The target is a bacterial ParE-like toxin domain-containing protein, and the binder was a nanobody (VHH).

Target sequence: MKHKTASSFWTCYQRLPLEIRNLADKNFKLLKTDPSYPSLQFKKVGKVWSVRVGSHYRAVATPIEGGFLWIWIGTHAQYDKLL

Starting nanobody: EVQLVESGGGVVQPGGSLRLSCAASGFTSPHYIWYWYRQAAGIERELIAYIESGDSTYYVDSVKGRFTISRDNSENTMYLQMNSLRAEDTGLYYCARLDFYIGPSGRLVIGDDHWGQGTLVTVSS

Here is the predicted structure of the unmutated complex.
Amino acid sequence: MKHKTASSFWTCYQRLPLEIRNLADKNFKLLKTDPSYPSLQFKKVGKVWSVRVGSHYRAVATPIEGGFLWIWIGTHAQYDKLL
Amino acid sequence: EVQLVESGGGVVQPGGSLRLSCAASGFTSPHYIWYWYRQAAGIERELIAYIESGDSTYYVDSVKGRFTISRDNSENTMYLQMNSLRAEDTGLYYCARLDFYIGPSGRLVIGDDHWGQGTLVTVSS
């Protein structure tokens, strides 16, 4: 399963608190090895896919052949308004 | 109204080259993913390459090293340079684009998918 990262993701990532950046890194490593791990909540939401990063954050991707392109990371409040 | 218009398809011999264009109009977001897809007869449309707004690119293995995606922001046009063409590259080539918006607060809004009409590439001896 391929995971690619857009420049927009890194822009959002750089605004995160350090502890959230570290947790995001940890969760992406886990996602690469076990995408069904329950705490990740890796799932499709409309046109995009999301993964949980701690209790208040999510990352969002668009599907690509054999994987995902990660475009954004932010809070649940910012994510909930997409729906 | 947003629009994507492909051009540059044609008939070429194996080993030949073509350059496809995808002219965009009406798109307003600085954040997007701009794709090339192709579709052979009787097969589902397949993604072959993308370029995203930060200039990252991706190619599927079957075209890597032979095809190059690029864009010209001043003309709002994406290109696909196709070299060393093979019979299996024959198909209808579509560009597609997904715009998304990230506001000052970091709020994400996902736009609609947009597709061109396609341009036909035929590789035959």

The site combined target strand residues, including Lys2, Val48, Val60, Thr62, Leu69, Ile71 and Trp72, with helical Ser7, Ser8, Cys12 and Gln78 and loop residues such as Ala6 and Lys47. It thus offered both hydrophobic surface and polar partners. Numbering runs sequentially along each chain, without an antibody scheme. All structures and binding outcomes here were computed predictions, not measurements.

## Step 1: S53A and D112T

S53A in CDR2 and D112T in CDR3 left predicted binding essentially unchanged, and neither was kept. Binder Ser53 had only grazed target Ser7, and alanine made no lasting contact. Threonine gave up the salt bridge from binder Asp112 to target Lys47, suggesting that this charge pair was dispensable here.

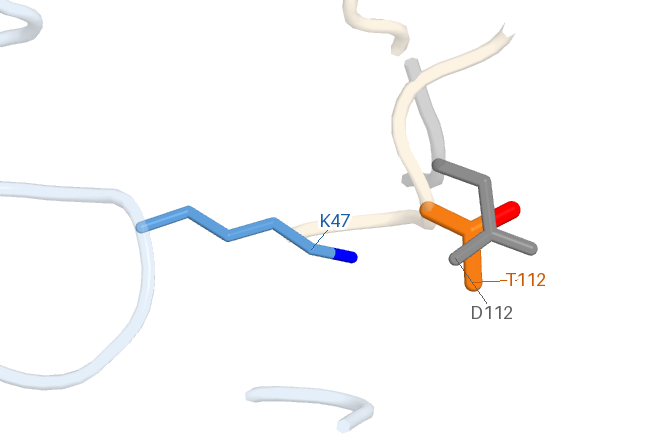
D112T beside target Lys47, with the old side chain gray, the new one orange and the target residue blue. Only one of the repeated predictions is pictured each time, with dashes for its possible hydrogen bonds; the text counts only contacts that most of the models share.

## Step 2: H31A and E52A

H31A in CDR1 and E52A in CDR2 greatly reduced predicted binding, and the nanobody could not be placed reliably. Binder His31 had merely brushed target Ser8, whereas Glu52 had rested against target Ala6 and hydrogen-bonded to the side chain and backbone of Ser7. Removing that carboxylate was the likelier cause, though it was not tested alone.

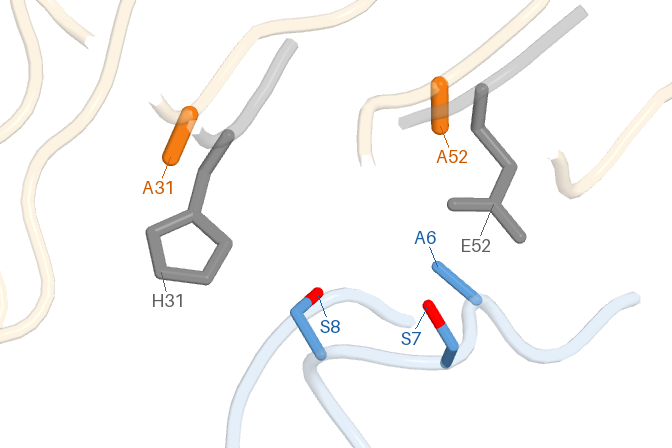
E52A and H31A with target Ala6, Ser7 and Ser8.

## Step 3: L108Y and V109M

With L108Y and V109M in CDR3, predicted binding was sharply reduced, and no dependable complex emerged. Binder Leu108 had nestled against target Val60 and Trp72, while Val109 hardly reached target Leu82. A larger ring bearing a polar hydroxyl may have fitted poorly in the leucine's hydrophobic place.

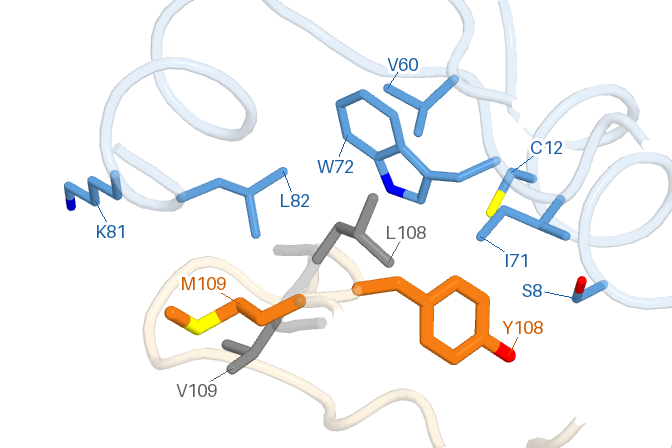
L108Y and V109M, overlaid on the earlier pose, near target Val60, Trp72 and Leu82.

## Step 4: F100T and L108Y

Pairing F100T with L108Y in CDR3 also greatly reduced predicted binding and left the placement uncertain. Binder Phe100 had lain against target Ser8 and Ile71, which a small, polar threonine would be expected to cover less well. The repeated result cast suspicion on L108Y but left the cost of F100T unresolved.

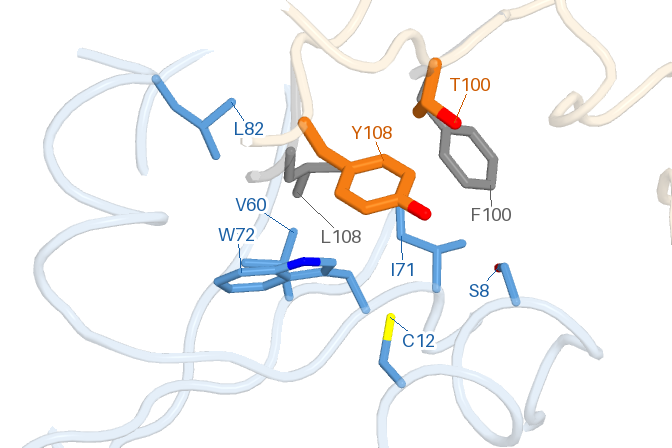
L108Y and F100T, overlaid on the earlier pose, near target Ser8, Val60, Ile71 and Trp72.

## Step 5: I102T

The single CDR3 change I102T reduced predicted binding. Binder Ile102 had packed against target Cys12 and Trp72; threonine lost the former and scarcely met the latter. This patch appeared to need the reach and hydrophobicity of isoleucine.

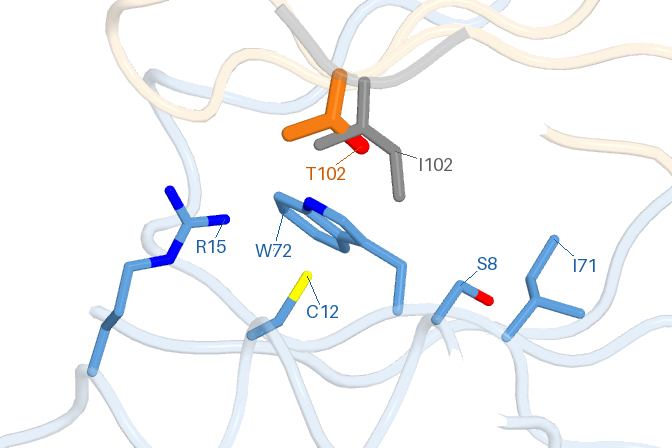
I102T near target Cys12, Ile71 and Trp72.

## Step 6: I33M and G106S

Predicted binding was reduced by I33M in CDR1 with G106S in CDR3. Methionine retained isoleucine's contact with target Leu69 but lost Thr62. Serine preserved glycine's backbone hydrogen bond to target Trp72 and added a bond to Arg15. Poorer packing or the loss of glycine's backbone freedom may have outweighed that addition.

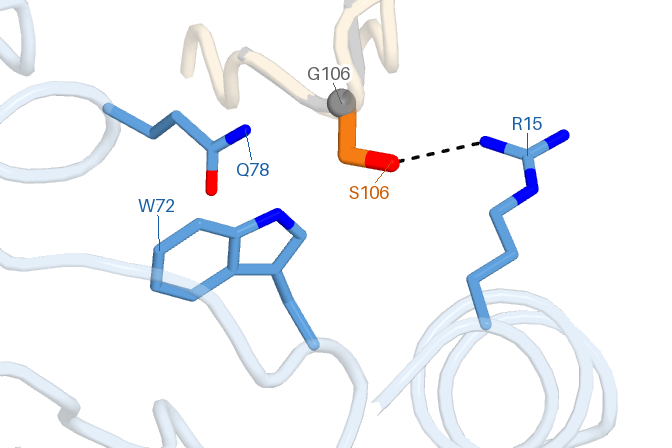
G106S with target Arg15, Trp72 and Gln78.

## Step 7: I110W and D112G

I110W and D112G, both in CDR3, reduced predicted binding. Binder Ile110 had contacted target Val48, and tryptophan also reached Val60, Ile71, Leu82 and Leu83. Binder Asp113 took over the salt bridge to target Lys47 from position 112, but binder Gly111 lost its backbone hydrogen bond to that lysine. The bulky ring or the flexible glycine may have disturbed the loop despite the broader packing.

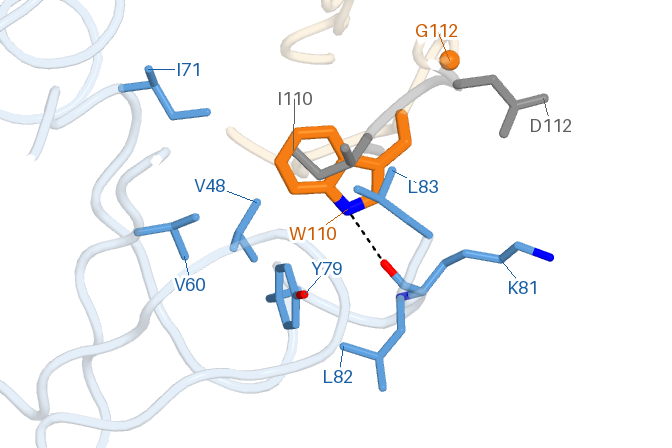
I110W and D112G with target Val48, Val60, Ile71, Leu82 and Leu83.

## Step 8: G54Y and D112W

Combining G54Y in CDR2 with D112W in CDR3 reduced predicted binding. Tyrosine leaned on target Ser7 without glycine's backbone hydrogen bond, and binder Glu52 lost its packing against target Ala6. Tryptophan removed the salt bridge to target Lys47. Since step 1 tolerated losing that bridge, crowding in CDR2 was a plausible cause, although the tryptophan's bulk could have contributed.

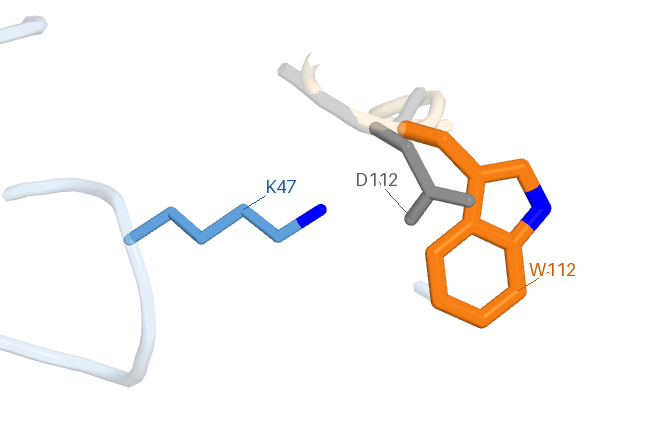
D112W beside target Lys47.

## Step 9: I102W and R107W

After I102W and R107W in CDR3, predicted binding was greatly reduced, with no trustworthy bound arrangement. Binder Arg107 had only skimmed target Trp72, Gln78 and Lys81, while binder Ile102 had sat against target Cys12 and Trp72. Overfilling the latter spot was a reasonable but unproven explanation.

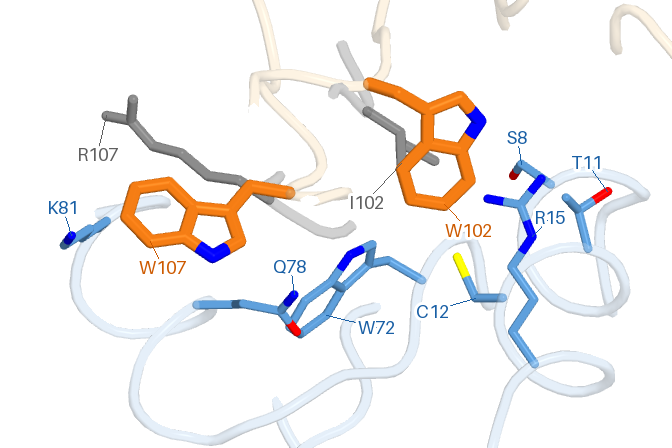
I102W and R107W near target Cys12, Trp72, Gln78 and Lys81.

## Step 10: Y35T and V109G

Y35T in CDR1 and V109G in CDR3 left predicted binding about unchanged, so the starting nanobody remained the best design so far. Their faint contacts with target Thr62 and Leu82, respectively, disappeared, and binder Tyr58 picked up target Ile64. Neither original side chain seemed to contribute much.

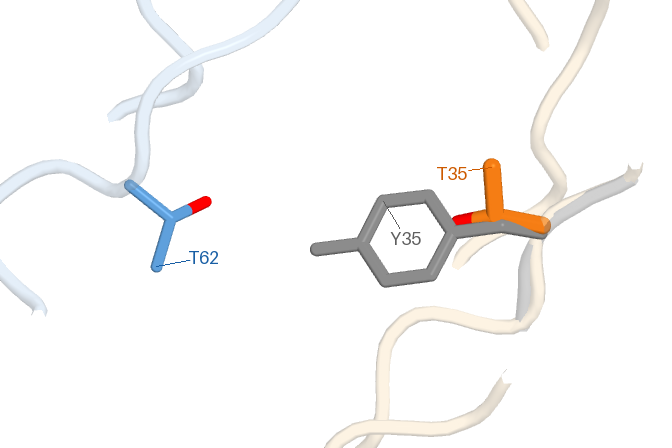
Y35T beside target Thr62.

## Step 11: S56I and V109R

S56I in CDR2 and V109R in CDR3 improved predicted binding, and both were carried forward. Binder Ser56 had barely reached target Thr5, whereas isoleucine packed against Ala6 and Ser7. Arginine exchanged valine's slight contact with target Leu82 for packing against Leu83. Binder Arg107 also settled against target Gln78, and binder Leu108 formed a main-chain hydrogen bond with target Asp80. Longer side chains apparently engaged underused surface, though neither change could be credited alone.

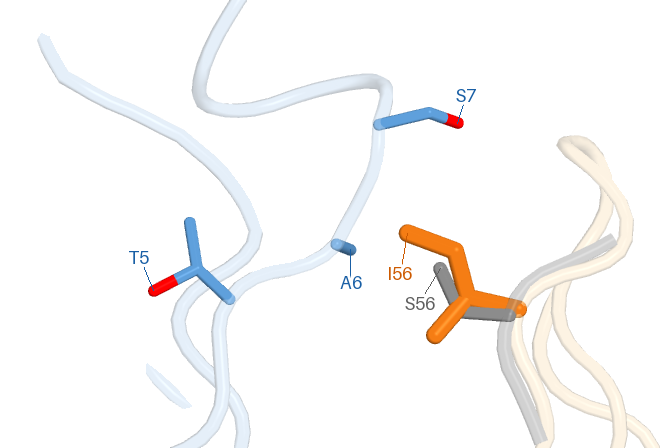
S56I with target Thr5, Ala6 and Ser7.

## Step 12: E52F and I102V

Against the new best design so far, E52F in CDR2 with I102V in CDR3 greatly reduced predicted binding. Phenylalanine lost glutamate's hydrogen bonds to target Ser7 and lay instead against Thr62, Leu69 and Ile71. The nanobody shifted, and its Tyr50 left target Ile64 and Leu69. Valine kept target Trp72 but lost Cys12. Either the missing polar anchor or the shorter hydrophobic side chain could have mattered.

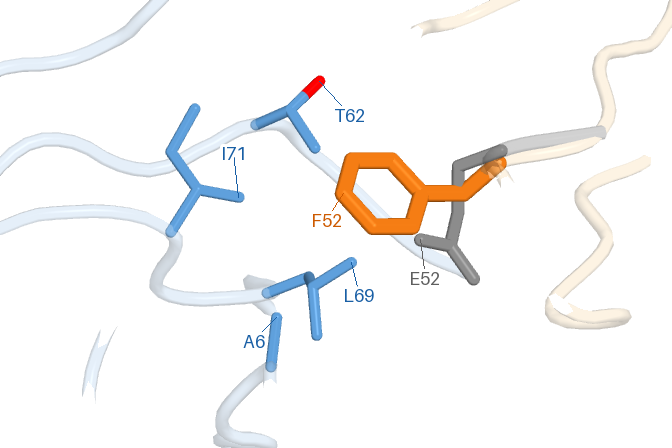
E52F near target Ala6, Thr62, Leu69 and Ile71, with the old binder overlaid on the new pose.

## Step 13: I102V and D112Q

Predicted binding was again sharply reduced with I102V and D112Q in CDR3. Valine once more contacted target Trp72 without Cys12, and neutral glutamine lost the salt bridge to target Lys47. Step 1 made valine the stronger suspect, but these modest contact losses did not fully explain so large a drop.

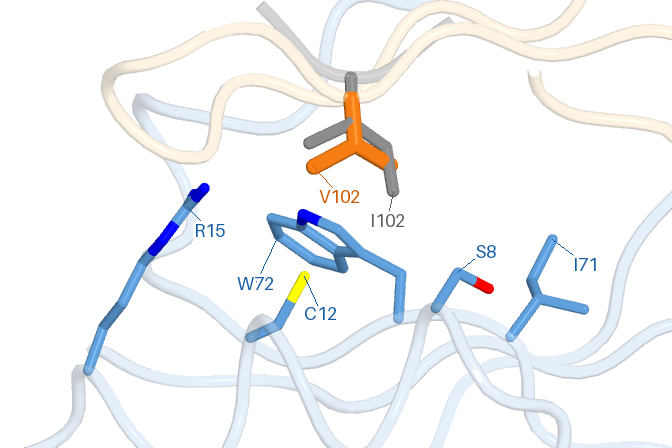
I102V near target Cys12, Ile71 and Trp72.

## Step 14: L98F

On its own, L98F in CDR3 improved predicted binding and was kept. Leucine and phenylalanine both packed against target Thr62, and the only new pairing, binder Glu46 near target Glu65, brought like charges together. The contacts therefore did not explain the gain; the broader ring may simply have filled the space better.

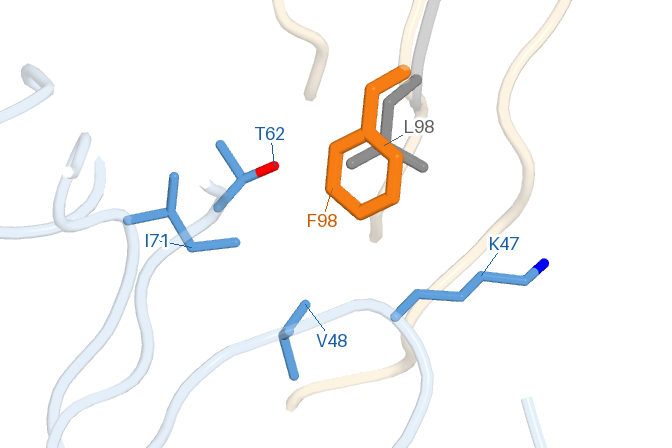
L98F with target Lys47, Val48, Thr62 and Ile71.

## Step 15: R107T

R107T in CDR3 left predicted binding effectively unchanged and was not adopted. By then, binder Arg107 lay against target Gln78 and formed a salt bridge with Asp80, whereas threonine only brushed Gln78. As in step 1, a charge pair seemed to add little, perhaps because pairing charges costs them favorable interactions with water.

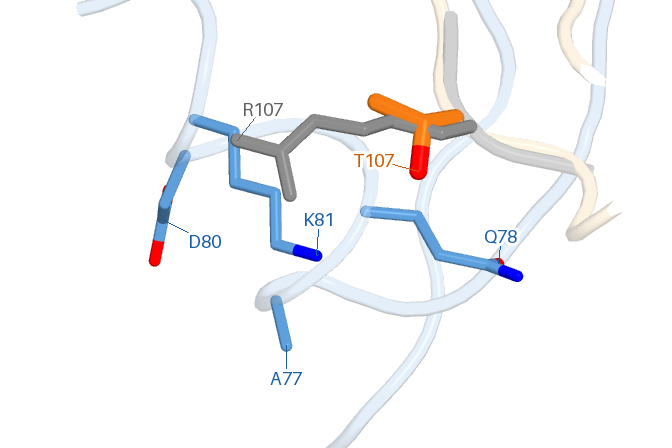
R107T near target Gln78, Asp80 and Lys81.

## Step 16: G54L and Y58W

The CDR2 changes G54L and Y58W reduced predicted binding. Leucine lost glycine's backbone hydrogen bond to target Ser7, as tyrosine had in step 8. Tryptophan kept binder Tyr58's contact with target Lys4 but lost both packing and hydrogen bonding to Lys2. Binder framework residue Leu47 also parted from target Glu65. Any of these losses could have contributed.

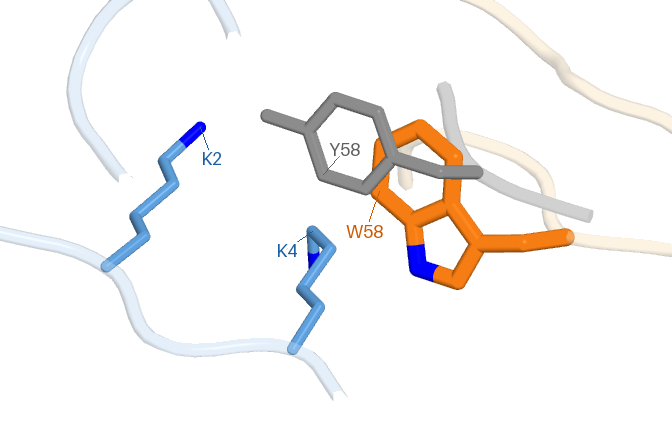
Y58W with target Lys2 and Lys4.

## Step 17: E52D and S105G

Predicted binding improved with E52D in CDR2 and S105G in CDR3, and both were retained. Aspartate preserved glutamate's packing against target Ala6 and hydrogen bonds to Ser7, while glycine kept serine's backbone bond to target Gln78. The unchanged contacts left the gain unexplained. A shorter, less mobile acidic side chain or an easier turn at glycine might have helped.

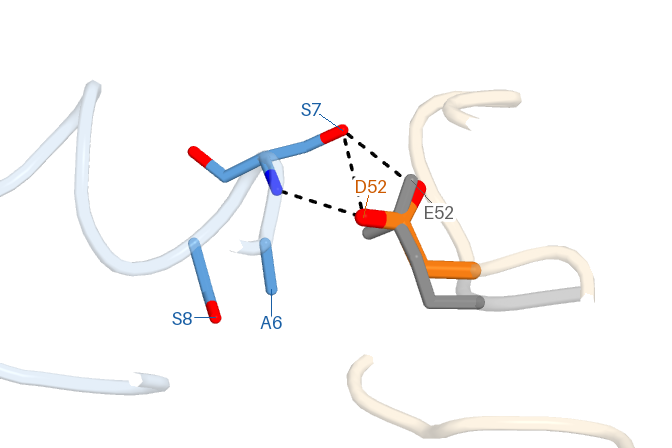
E52D with target Ala6, Ser7 and Ser8.

## Step 18: I56V and L108F

I56V in CDR2 together with L108F in CDR3 reduced predicted binding, and neither was kept. Valine still contacted target Ser7. Phenylalanine retained leucine's packing against target Val60 and Trp72, added Ile71 and Tyr79, and made main-chain hydrogen bonds to Gln78 and Asp80. These richer contacts did not account for the decline, although the L108Y results also suggested that a ring fitted poorly here.

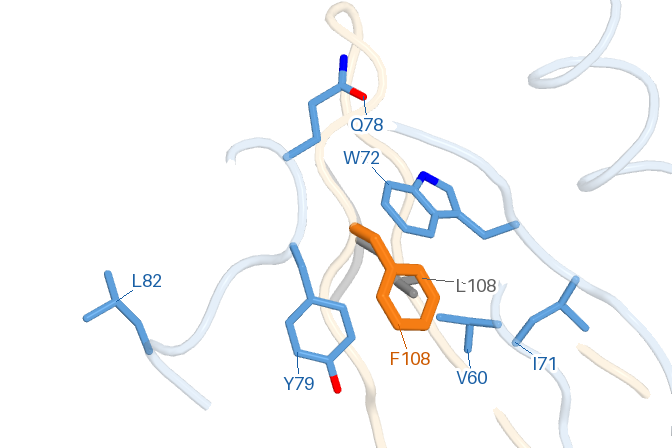
L108F near target Val60, Ile71, Trp72, Gln78 and Tyr79.

## The resulting design and the target's preferences

The best design overall came from step 17 and carried E52D, S56I, L98F, S105G and V109R. Its predicted binding was greatly improved over the start, and its interface was modelled with confidence.

Final sequence: EVQLVESGGGVVQPGGSLRLSCAASGFTSPHYIWYWYRQAAGIERELIAYIDSGDITYYVDSVKGRFTISRDNSENTMYLQMNSLRAEDTGLYYCARFDFYIGPGGRLRIGDDHWGQGTLVTVSS

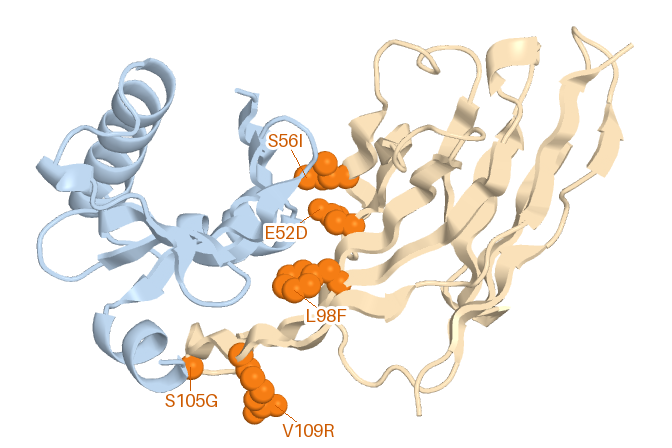
The whole final complex, with the target pale blue, the binder pale orange and side chains that differ from the start as orange spheres.

In CDR2, the predictions favored an acidic residue at binder position 52 to hydrogen-bond with target Ser7, supported by the backbone of binder Gly54. Nearby, binder Ile56 covered target Ser7, and binder Tyr58 engaged target Lys2 and Lys4. Binder Ile33 and Tyr50 lay against target Leu69.

In CDR3, they favored hydrophobic side chains of the right size: phenylalanine at 98 against target Thr62, isoleucine at 102 against target Cys12 and Trp72, and leucine at 108 against target Val60 and Trp72. Only the first two preferences were supported by single changes. Binder Phe100 and Ile110 extended this packing, while the backbones of binder Gly105, Gly106 and Gly111 bonded to target Gln78, Trp72 and Lys47, respectively. Salt bridges from binder positions 107 and 112 appeared less important.

The predictions argued against removing the binder's carboxylate at 52, adding bulk at 54, shrinking or enlarging Ile102, and placing aromatic rings at 108 or tryptophan at 110, though most of these were tried in pairs. Overall, they favored close fit and preserved hydrogen bonds to target Ser7 over simply adding contacts.